# A nanobody against a DUF7674 domain-containing protein

The target is a DUF7674 domain-containing protein from Cytophagales.

Target sequence: MDSKILKTLKEWLPDLIATDSTKSEYEHLKHLAEYCRYPFVKEDQAKAEQIFKIISLLYASGTLHDRNAIENEFLSVLAMDEAPSSLKMHLKAFPEKLKAAYLKTILEN

Starting nanobody, with residues numbered sequentially along the chain: QVQLVESGGGLVQVGGSLRLSCVVSGSTIRGSIIGWYRQAPGKRREMVADILGPFITDYAGSVKGRFTISRDNAKKTSYLQMNNVKPEDTGVYYCRLLSGNDYWGQGTQVTVSS

Here is the predicted structure of the unmutated complex.
């Protein structure tokens, strides 16, 4: 049975996540983060914001497990080795509730 | 030609209730995030509520427990139920449709009077 995160990603991002995928929610979060790294966030700002809002909604409505999965598999991957200008672009596109978690991630790396 | 039209704004007493509607034309709302934002005089536009699905919502802290966002995909409509309104809820309320594109309505005024 798919997790809340995985069900949501399959339903609302079918162009990026196949509905019949057998990969874990962790693998999909990682791949979404890799997809949203520079230069994608500049090239398709509305799509990037859509993805970030979906992640933020899952974060805000999620259990501790969901929040930890998003922090470890999405936020950490998104921030990894990014230039300061890229990190700033991510922060500008992020909903408020996700910004604090992302800033913490950036400072710990 | 996607258009978002808000309605239901007006004058409401402190502690009262008001329901805002946002009707979308020119597109389905399935697969889209719907949000309600507000702008008070002299302040920046701020998020009030977002909805992706019936159980995937978020609210600004100042309205949580008082406001409820909902959506009816068949009617291409979102609702913002505002209960126990306060003077700080006064402002212009905008709906937003976010998919691969970002669309905004023109807003509806809500004025909370004592």
């Amino acid at each position: 049975m798919d997790s809340k995160i995985l069900k949501t990603l399959k339903e609302w991002l079918p162009d990026l996540i196949a509905t019949d995928s057998t990969k874990s929610e962790y693998e999909h979060l990682k791949h979404l983060a890799e997809y949203c790294r520079y230069p994608f966030v500049k090239e398709d700002q509305a799509k990037a914001e859509q993805i970030f809002k979906i992640i933020s909604l899952l974060y805000a409505s999620g259990t501790l497990h969901d929040r930890n999965a998003i922090e470890n598999e999405f936020l950490s991957v998104l921030a990894m080795d990014e230039a300061p200008s890229s990190l700033k672009m991510h922060l500008k596109a992020f909903p408020e509730k996700l910004k604090a978690a992302y800033l913490k991630t950036i400072l710990e790396n | 030609q996607v258009q978002l039209v808000e309605s239901g704004g007006g004058l409401v007493q402190v502690g009262g209730s008001l329901r805002l509607s946002c009707v979308v034309s020119g597109s389905t709302i399935r697969g889209s995030i719907i949000g309600w934002y507000r702008q008070a005089p002299g302040k920046r536009r701020e998020m009030v509520a977002d909805i992706l699905g019936p159980f995937i919502t978020d609210y600004a802290g100042s309205v949580k427990g008082r406001f409820t966002i909902s959506r009816d995909n068949a009617k291409k409509t979102s609702y913002l139920q505002m209960n126990n309104v306060k003077p700080e809820d006064t402002g212009v309320y905008y709906c937003r449709l976010l998919s691969g594109n970002d669309y905004w309505g023109q807003g509806t005024q809500v004025t909370v009077s004592s």

Every structure and outcome here is computed, and none rests on a binding measurement.

## CDR1 and the other loops at the target's Trp12 and Gln50

Trial 1 changes the binder's glycine 31 to threonine, in CDR1, and threonine 57 to alanine, in CDR2. Together they are predicted to leave the binder holding the target more tightly. The starting design has no dependable placement on the target, whereas this variant does. Thr31 brushes the target's Glu11, Trp12 and Gln50, and Ala57 lies lightly against the target's Leu57. Threonine allows a backbone less freedom than glycine and may steady the loop, but neither change is tested alone, so the credit cannot be divided. Both are carried forward in the running best.

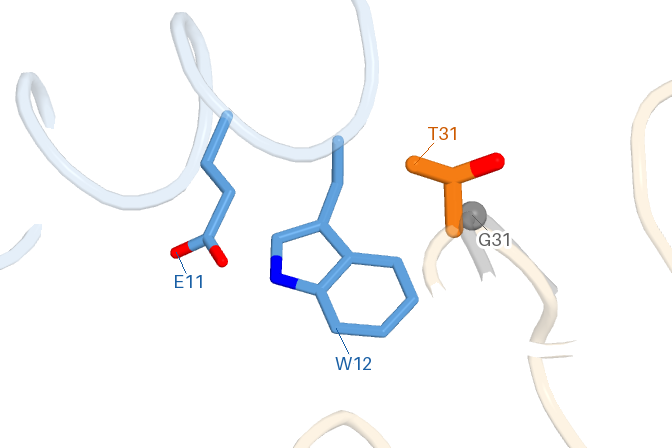
Glycine 31 to threonine beside the target's Glu11 and Trp12, with the old side chain in gray, the new one in orange and target residues in blue. Dashes in these pictures mark polar contacts in a single prediction; some don't hold up in repeat predictions, and the text doesn't count them.

Trial 2 changes serine 32 to threonine in CDR1. Set against the running best, the variant is predicted to bind about the same. Either residue only grazes the target's Trp12. Threonine keeps the hydroxyl and adds a methyl group, which apparently finds little to do here. Ser32 stays.

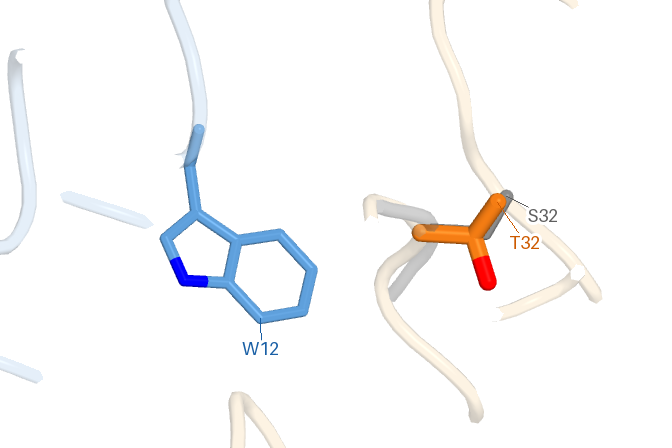
Serine 32 to threonine, shown with the target's Trp12.

Trial 3 changes glycine 100 to serine in CDR3, and the predicted affinity hardly moves. Gly100 makes a hydrogen bond from its backbone to the target's Gln50, while Ser100 makes one to the target's Lys47 instead. Trading one polar contact for another may come out roughly even in this design. The change is not kept.

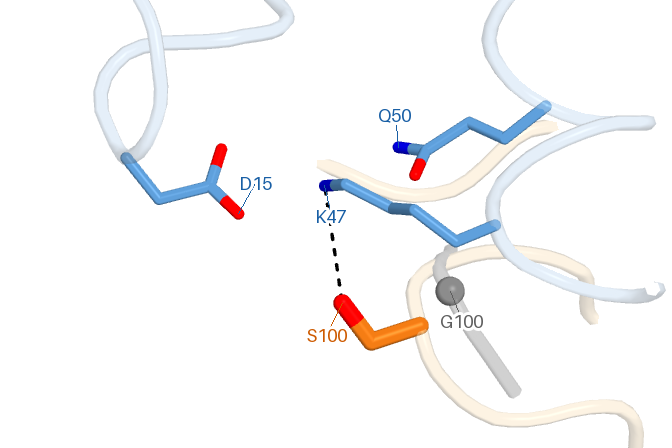
Glycine 100 to serine among the target's Asp15, Lys47 and Gln50.

Trial 4, isoleucine 33 to valine in CDR1, gives a predicted gain in affinity. Ile33 rests on the target's Gln50 and Lys53, whereas Val33 rests on Lys53 and Ile54, a little further along the same helix. Both side chains are hydrophobic and branch close to the backbone, but valine is a carbon shorter. It may fit the helix more comfortably, with the target's Ile54 as a nonpolar partner. Val33 joins the running best.

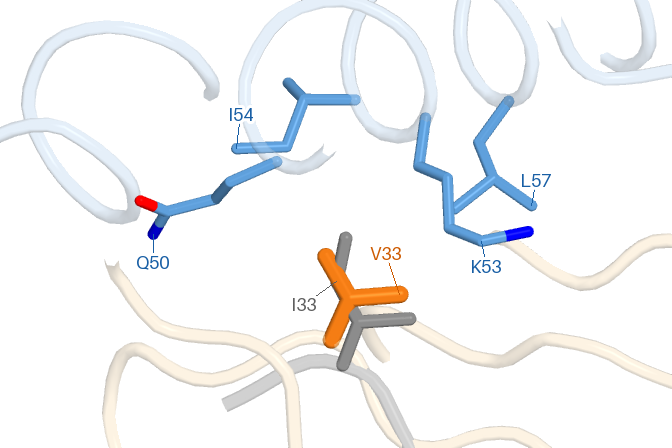
Isoleucine 33 to valine next to the target's Gln50, Lys53, Ile54 and Leu57.

Trial 5 changes glycine 100 to methionine, and the variant is expected to bind far less strongly. Gly100 has its backbone hydrogen bond to the target's Gln50, but with methionine the binder can no longer be placed reliably. Since serine is tolerated here, the position does not demand glycine. More likely, a long, greasy side chain suits neither the space nor the largely polar surroundings. The change is dropped.

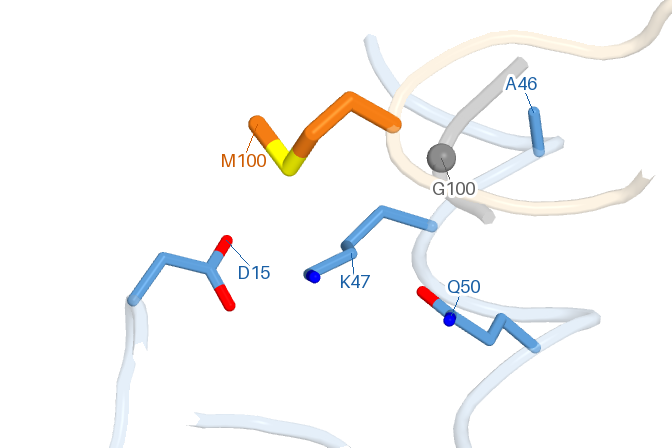
Glycine 100 to methionine near the target's Asp15, Ala46, Lys47 and Gln50.

## Charged and bulky side chains across the binding face

Trial 6 changes tyrosine 59 to arginine in CDR2, which is predicted to leave the binder gripping the target less tightly. Tyr59 just reaches the target's Lys97, and Arg59 has no lasting contact with the target. A positive side chain is an unpromising neighbour for lysine, and the tyrosine ring may also support the binder's own fold. Elsewhere, the binder's Ile56 gains packing on the target's Lys4, and the binder's Lys64 no longer sits near the like charge of Lys97. Both shifts look helpful, so the contacts do not readily explain the loss. Tyr59 stays.

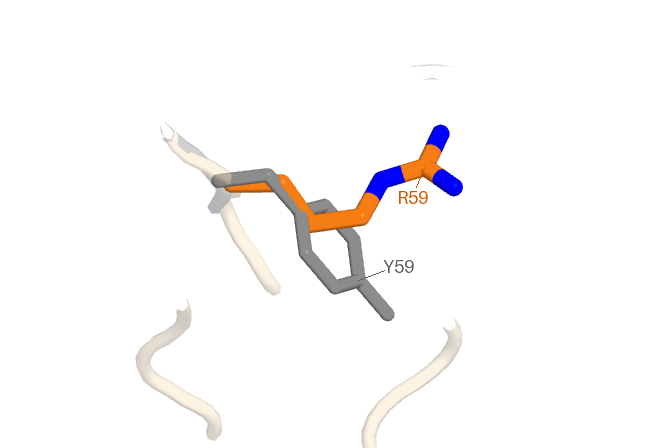
Tyrosine 59 to arginine, with no target residue near enough to be drawn.

Trial 7 changes serine 32 to aspartate, in CDR1, and aspartate 50 to leucine, in CDR2. Compared with the running best, this variant is predicted to bind much more weakly. Ser32 only skims the target's Trp12, but Asp50 lies against the target's Lys53 and Leu57 and forms a salt bridge, a pairing of opposite charges, with Lys53. The variant has no convincing bound arrangement. Leucine cannot make that salt bridge, which is a tempting explanation, yet the new charge at position 32 could also be responsible. Neither change is kept.

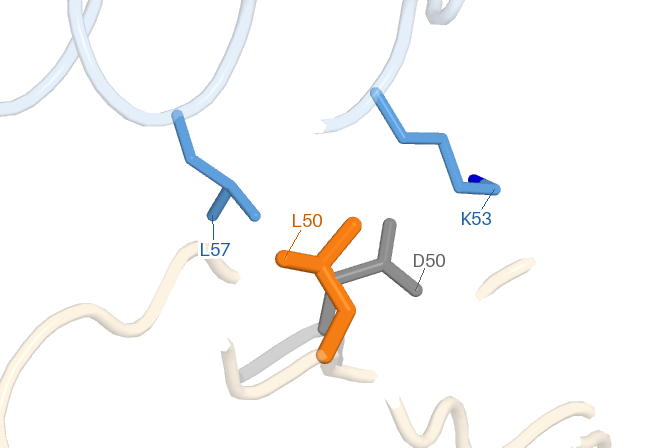
Aspartate 50 to leucine by the target's Lys53 and Leu57, with the variant laid onto the earlier design's pose.

Trial 8 changes leucine 98 to threonine in CDR3, and the predicted affinity falls sharply. Leu98 nestles against the target's Ala46, Glu49, Gln50 and Lys53, along one face of a helix. With threonine, the model finds no trustworthy way to dock the binder. Even charged and polar residues have nonpolar carbon stems that leucine can cover, and the shorter, more polar threonine probably cannot span them. Leu98 remains.

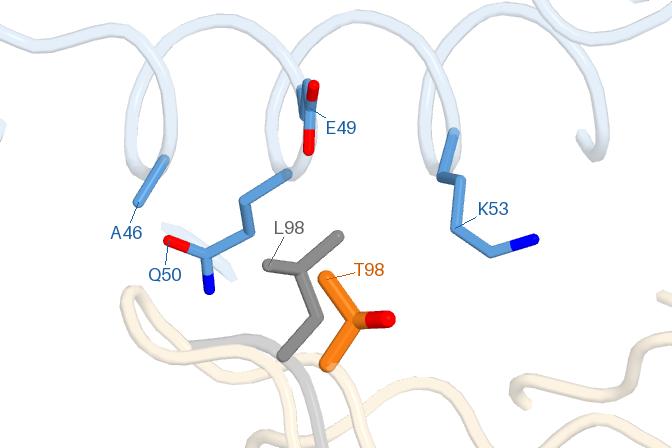
Leucine 98 to threonine against the target's Ala46, Glu49, Gln50 and Lys53.

Trial 9, aspartate 58 to tyrosine in CDR2, brings a large predicted loss of affinity. Asp58 lies against the target's Lys97 and forms a salt bridge with it, while the tyrosine variant has no well-defined position on the target. The change removes a complementary charge and adds a bulky ring, and either could be the cause. Asp58 is retained.

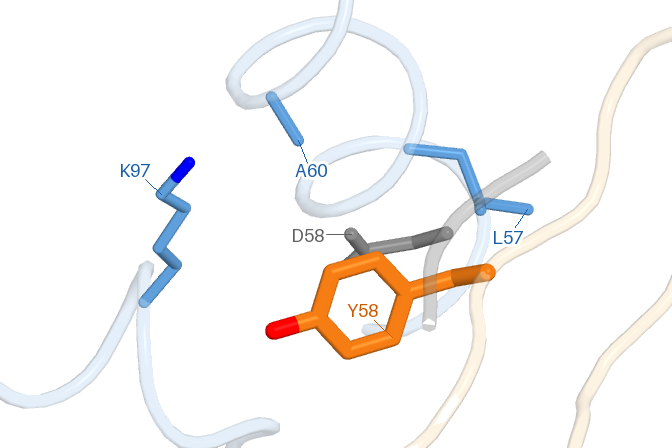
Aspartate 58 to tyrosine near the target's Leu57, Ala60 and Lys97.

Trial 10 changes serine 32 to arginine, and this variant is predicted to bind far less strongly. The light touch of Ser32 on the target's Trp12 gives way to a complex too uncertain to interpret. So slight a contact cannot account for the loss. Given that threonine is tolerated and the aspartate-containing variant fares badly, the loop may need something small and uncharged here, though aspartate is never tested alone. The running best is unchanged.

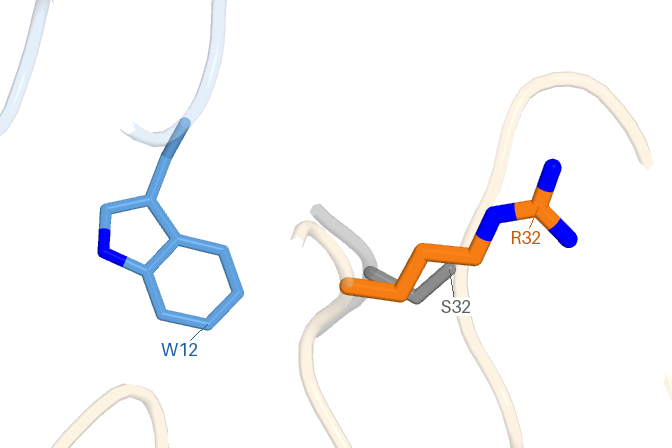
Serine 32 to arginine beside the target's Trp12.

## The edges near the target's Lys47 and Trp12

Trial 11 returns to glycine 100 to serine, and the change is expected to leave the binder holding the target more tightly. In place of glycine's backbone hydrogen bond to the target's Gln50, Ser100 makes glancing contacts with the target's Asp15, Asp44, Ala46, Lys47 and Gln50. A small polar side chain plausibly suits this patch, although such faint contacts do not fully explain a gain. The same change is neutral in trial 3, where the binder has Ile33 rather than Val33, so its value may depend on the rest of the design. Ser100 is carried forward.

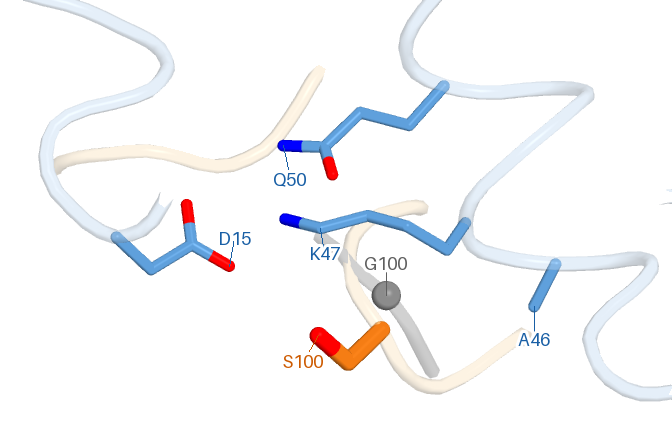
Glycine 100 to serine with the target's Asp15, Ala46, Lys47 and Gln50.

Trial 12 changes glycine 53 to asparagine in CDR2. Against the running best, the variant is predicted to bind tighter. Both residues merely brush the target's Trp12, but the binder's nearby Asp50 and Leu52 each pick up packing on the target's Leu57. Asparagine can adopt some of the unusual backbone angles that glycine allows while being less flexible, so it may help by holding CDR2 against the helix. Asn53 enters the running best.

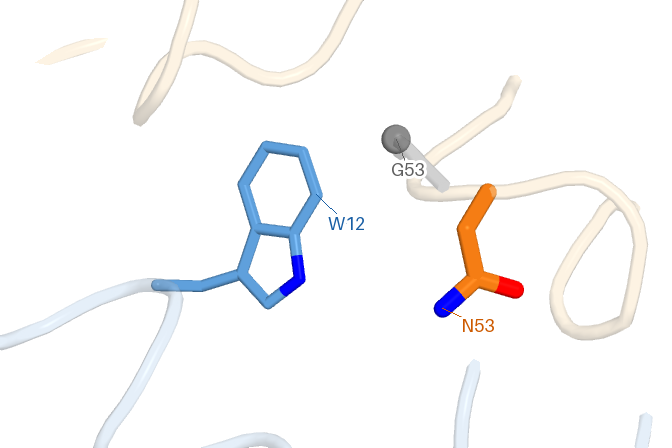
Glycine 53 to asparagine beside the target's Trp12.

Trial 13 changes arginine 30 to serine in CDR1, and the modelled affinity stays about where it is. Both residues make only passing contact with the target's Trp12. That a long, charged side chain can give way to a short, neutral one suggests this position contributes little to the interface. Arg30 stays.

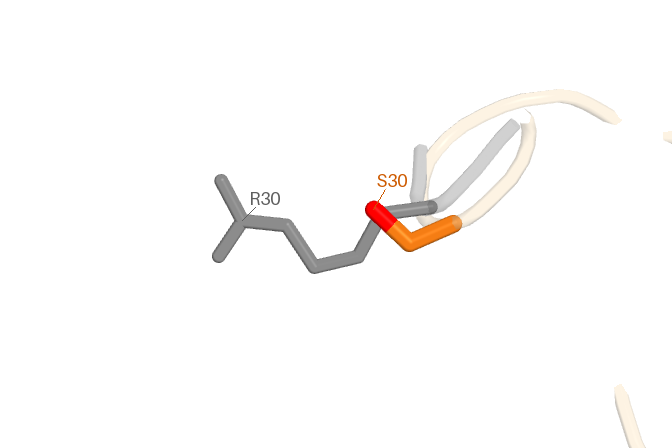
Arginine 30 to serine, where no target residue lies close enough to be drawn.

## Along the target's helix from Ala46 to Ser61

Trial 14, leucine 52 to arginine in CDR2, produces a steep predicted loss of affinity. Leu52 sits against the target's Trp12, Ile54 and Leu57, a wholly hydrophobic set of partners. With arginine, no credible bound position emerges. Burying a long, charged side chain there would strip away its water without supplying an opposite charge, which is the likely cost. Leu52 is kept.

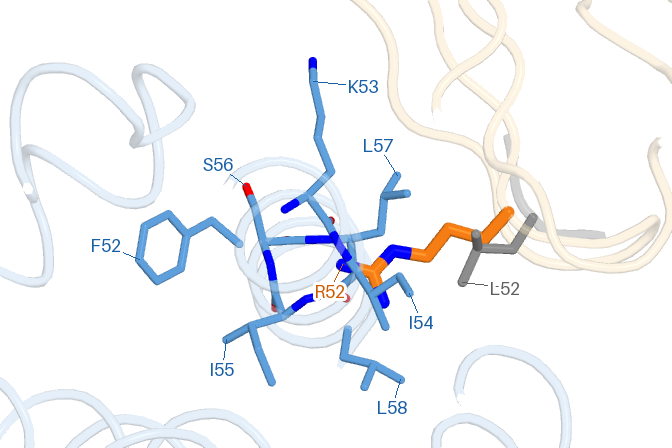
Leucine 52 to arginine near the target's Lys53, Ile54, Leu57 and Leu58, with the variant superimposed on the earlier design's pose.

Trial 15 changes arginine 96 to glutamine in CDR3, and the variant is predicted to bind less strongly. Arg96 forms a salt bridge with the target's Glu49, although it also sits near the positive charge of the target's Lys53. Gln96 avoids that repulsion and hydrogen bonds to both residues. The exchange looks attractive, but the result suggests that the salt bridge is worth more than the neutral hydrogen bonds, even with a like charge close by. Arg96 remains.

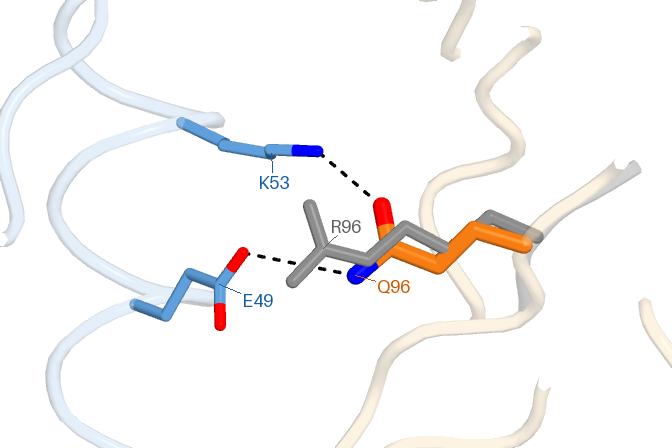
Arginine 96 to glutamine beside the target's Glu49 and Lys53.

Trial 16 changes isoleucine 56 to alanine in CDR2, which is expected to leave the binder holding the target much less tightly. Ile56 presses on the target's Lys4 and Leu57, residues from separate helices, whereas Ala56 only just reaches the target's Leu57 and Ser61. The binder's Lys64 also comes near the like charge of the target's Lys97. Alanine's lone methyl group probably leaves a gap where isoleucine covers nonpolar surface. The change is discarded.

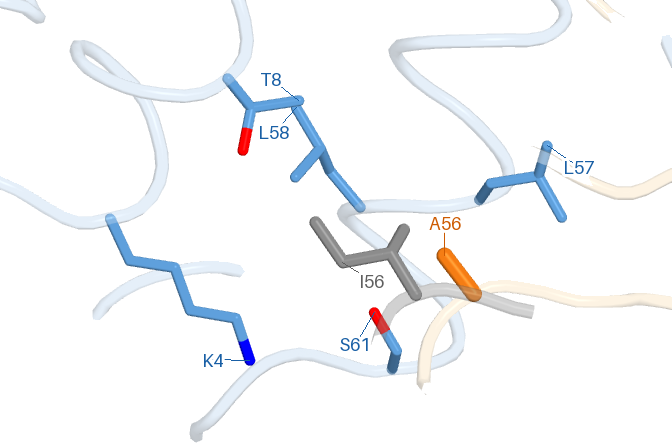
Isoleucine 56 to alanine among the target's Lys4, Thr8, Leu57, Leu58 and Ser61.

Trial 17 changes valine 33 back to isoleucine. Beside the running best, the variant is predicted to bind more weakly. Ile33 keeps valine's contacts with the target's Lys53 and Ile54 and adds one with Gln50, but other residues lose out. The binder's Thr31 gives up its packing on the target's Pro14 and its backbone hydrogen bond to Gln50. The binder's Leu98 comes away from the target's Ala46, and the binder's Lys64 approaches the target's Lys97, another positive charge. In keeping with trial 4, the extra carbon seems to push neighbouring contacts out of place. Val33 stays.

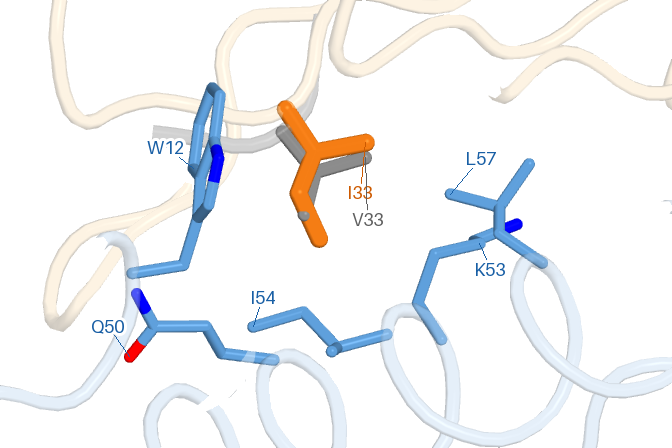
Valine 33 to isoleucine with the target's Trp12, Gln50, Lys53, Ile54 and Leu57.

Trial 18 changes leucine 98 to alanine and serine 99 to glycine, both in CDR3, and gives a large predicted loss of affinity. Leu98 covers the target's Ala46, Glu49 and Gln50, while Ser99 grazes the target's Ala46, Lys47 and Gln50. The variant cannot be positioned with any assurance. Shrinking Leu98 may be enough to cause this, as trial 8 suggests, but glycine could also loosen the loop, and the effects cannot be separated. Neither change is carried forward.

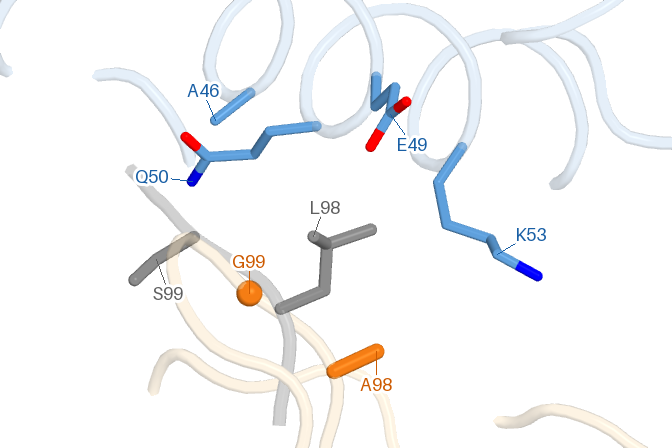
Leucine 98 to alanine and serine 99 to glycine near the target's Ala46, Glu49, Gln50 and Lys53.

## The interface as a whole

The best design overall is the one from trial 12, which carries Thr31, Val33, Asn53, Ala57 and Ser100. It is predicted to bind far better than the starting design, and its modelled interface is well defined.

Final sequence: QVQLVESGGGLVQVGGSLRLSCVVSGSTIRTSVIGWYRQAPGKRREMVADILNPFIADYAGSVKGRFTISRDNAKKTSYLQMNNVKPEDTGVYYCRLLSSNDYWGQGTQVTVSS

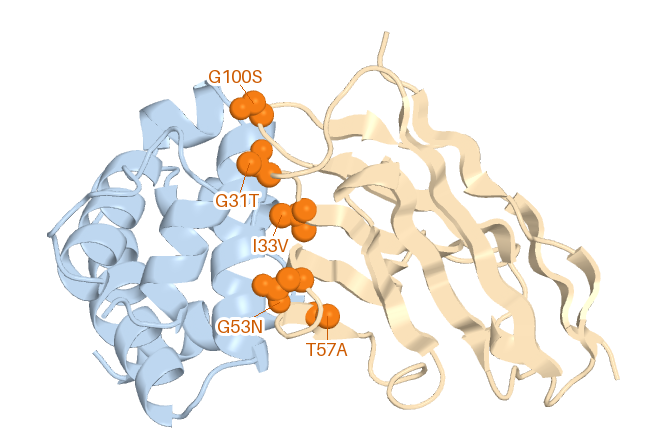
The final complex, with the target in pale blue, the binder in pale orange and the side chains that differ from the start as orange spheres.

The predictions favor a binder that lays well-fitted hydrophobic side chains along the target's helix from Ala46 to Leu57. The binder's Leu98 covers the target's Ala46, Glu49 and Gln50, and its Leu52 meets the target's Trp12, Ile54 and Leu57. Ile56 of the binder spans the target's Lys4 and Leu57, and at binder position 33 valine suits the target's Lys53 and Ile54 better than isoleucine does.

Around this packing, the predictions favor complementary charges: the binder's Arg96 with the target's Glu49, and its Asp50 with the target's Lys53, though Asp50 is never changed alone. The binder's Asp58 also appears worth keeping, even though its salt bridge to the target's Lys97 is not among the final design's main contacts. The binder's Thr31 rests on the target's Pro14 and hydrogen bonds through its backbone to Gln50. From the framework, Tyr37 hydrogen bonds to the target's Lys53 and Arg71 lies on the target's Trp12, though neither is tested. Also untested is the binder's Asp102, which sits near the like charge of the target's Glu49.

At the edges, the predictions favor small, uncharged residues at binder positions 32 and 100 and asparagine over glycine at 53, while position 30 accepts arginine or serine. They argue against shortening the binder's Leu98 or Ile56, giving up the charge of Arg96, or introducing arginine at 32, 52 or 59, tyrosine at 58 or methionine at 100.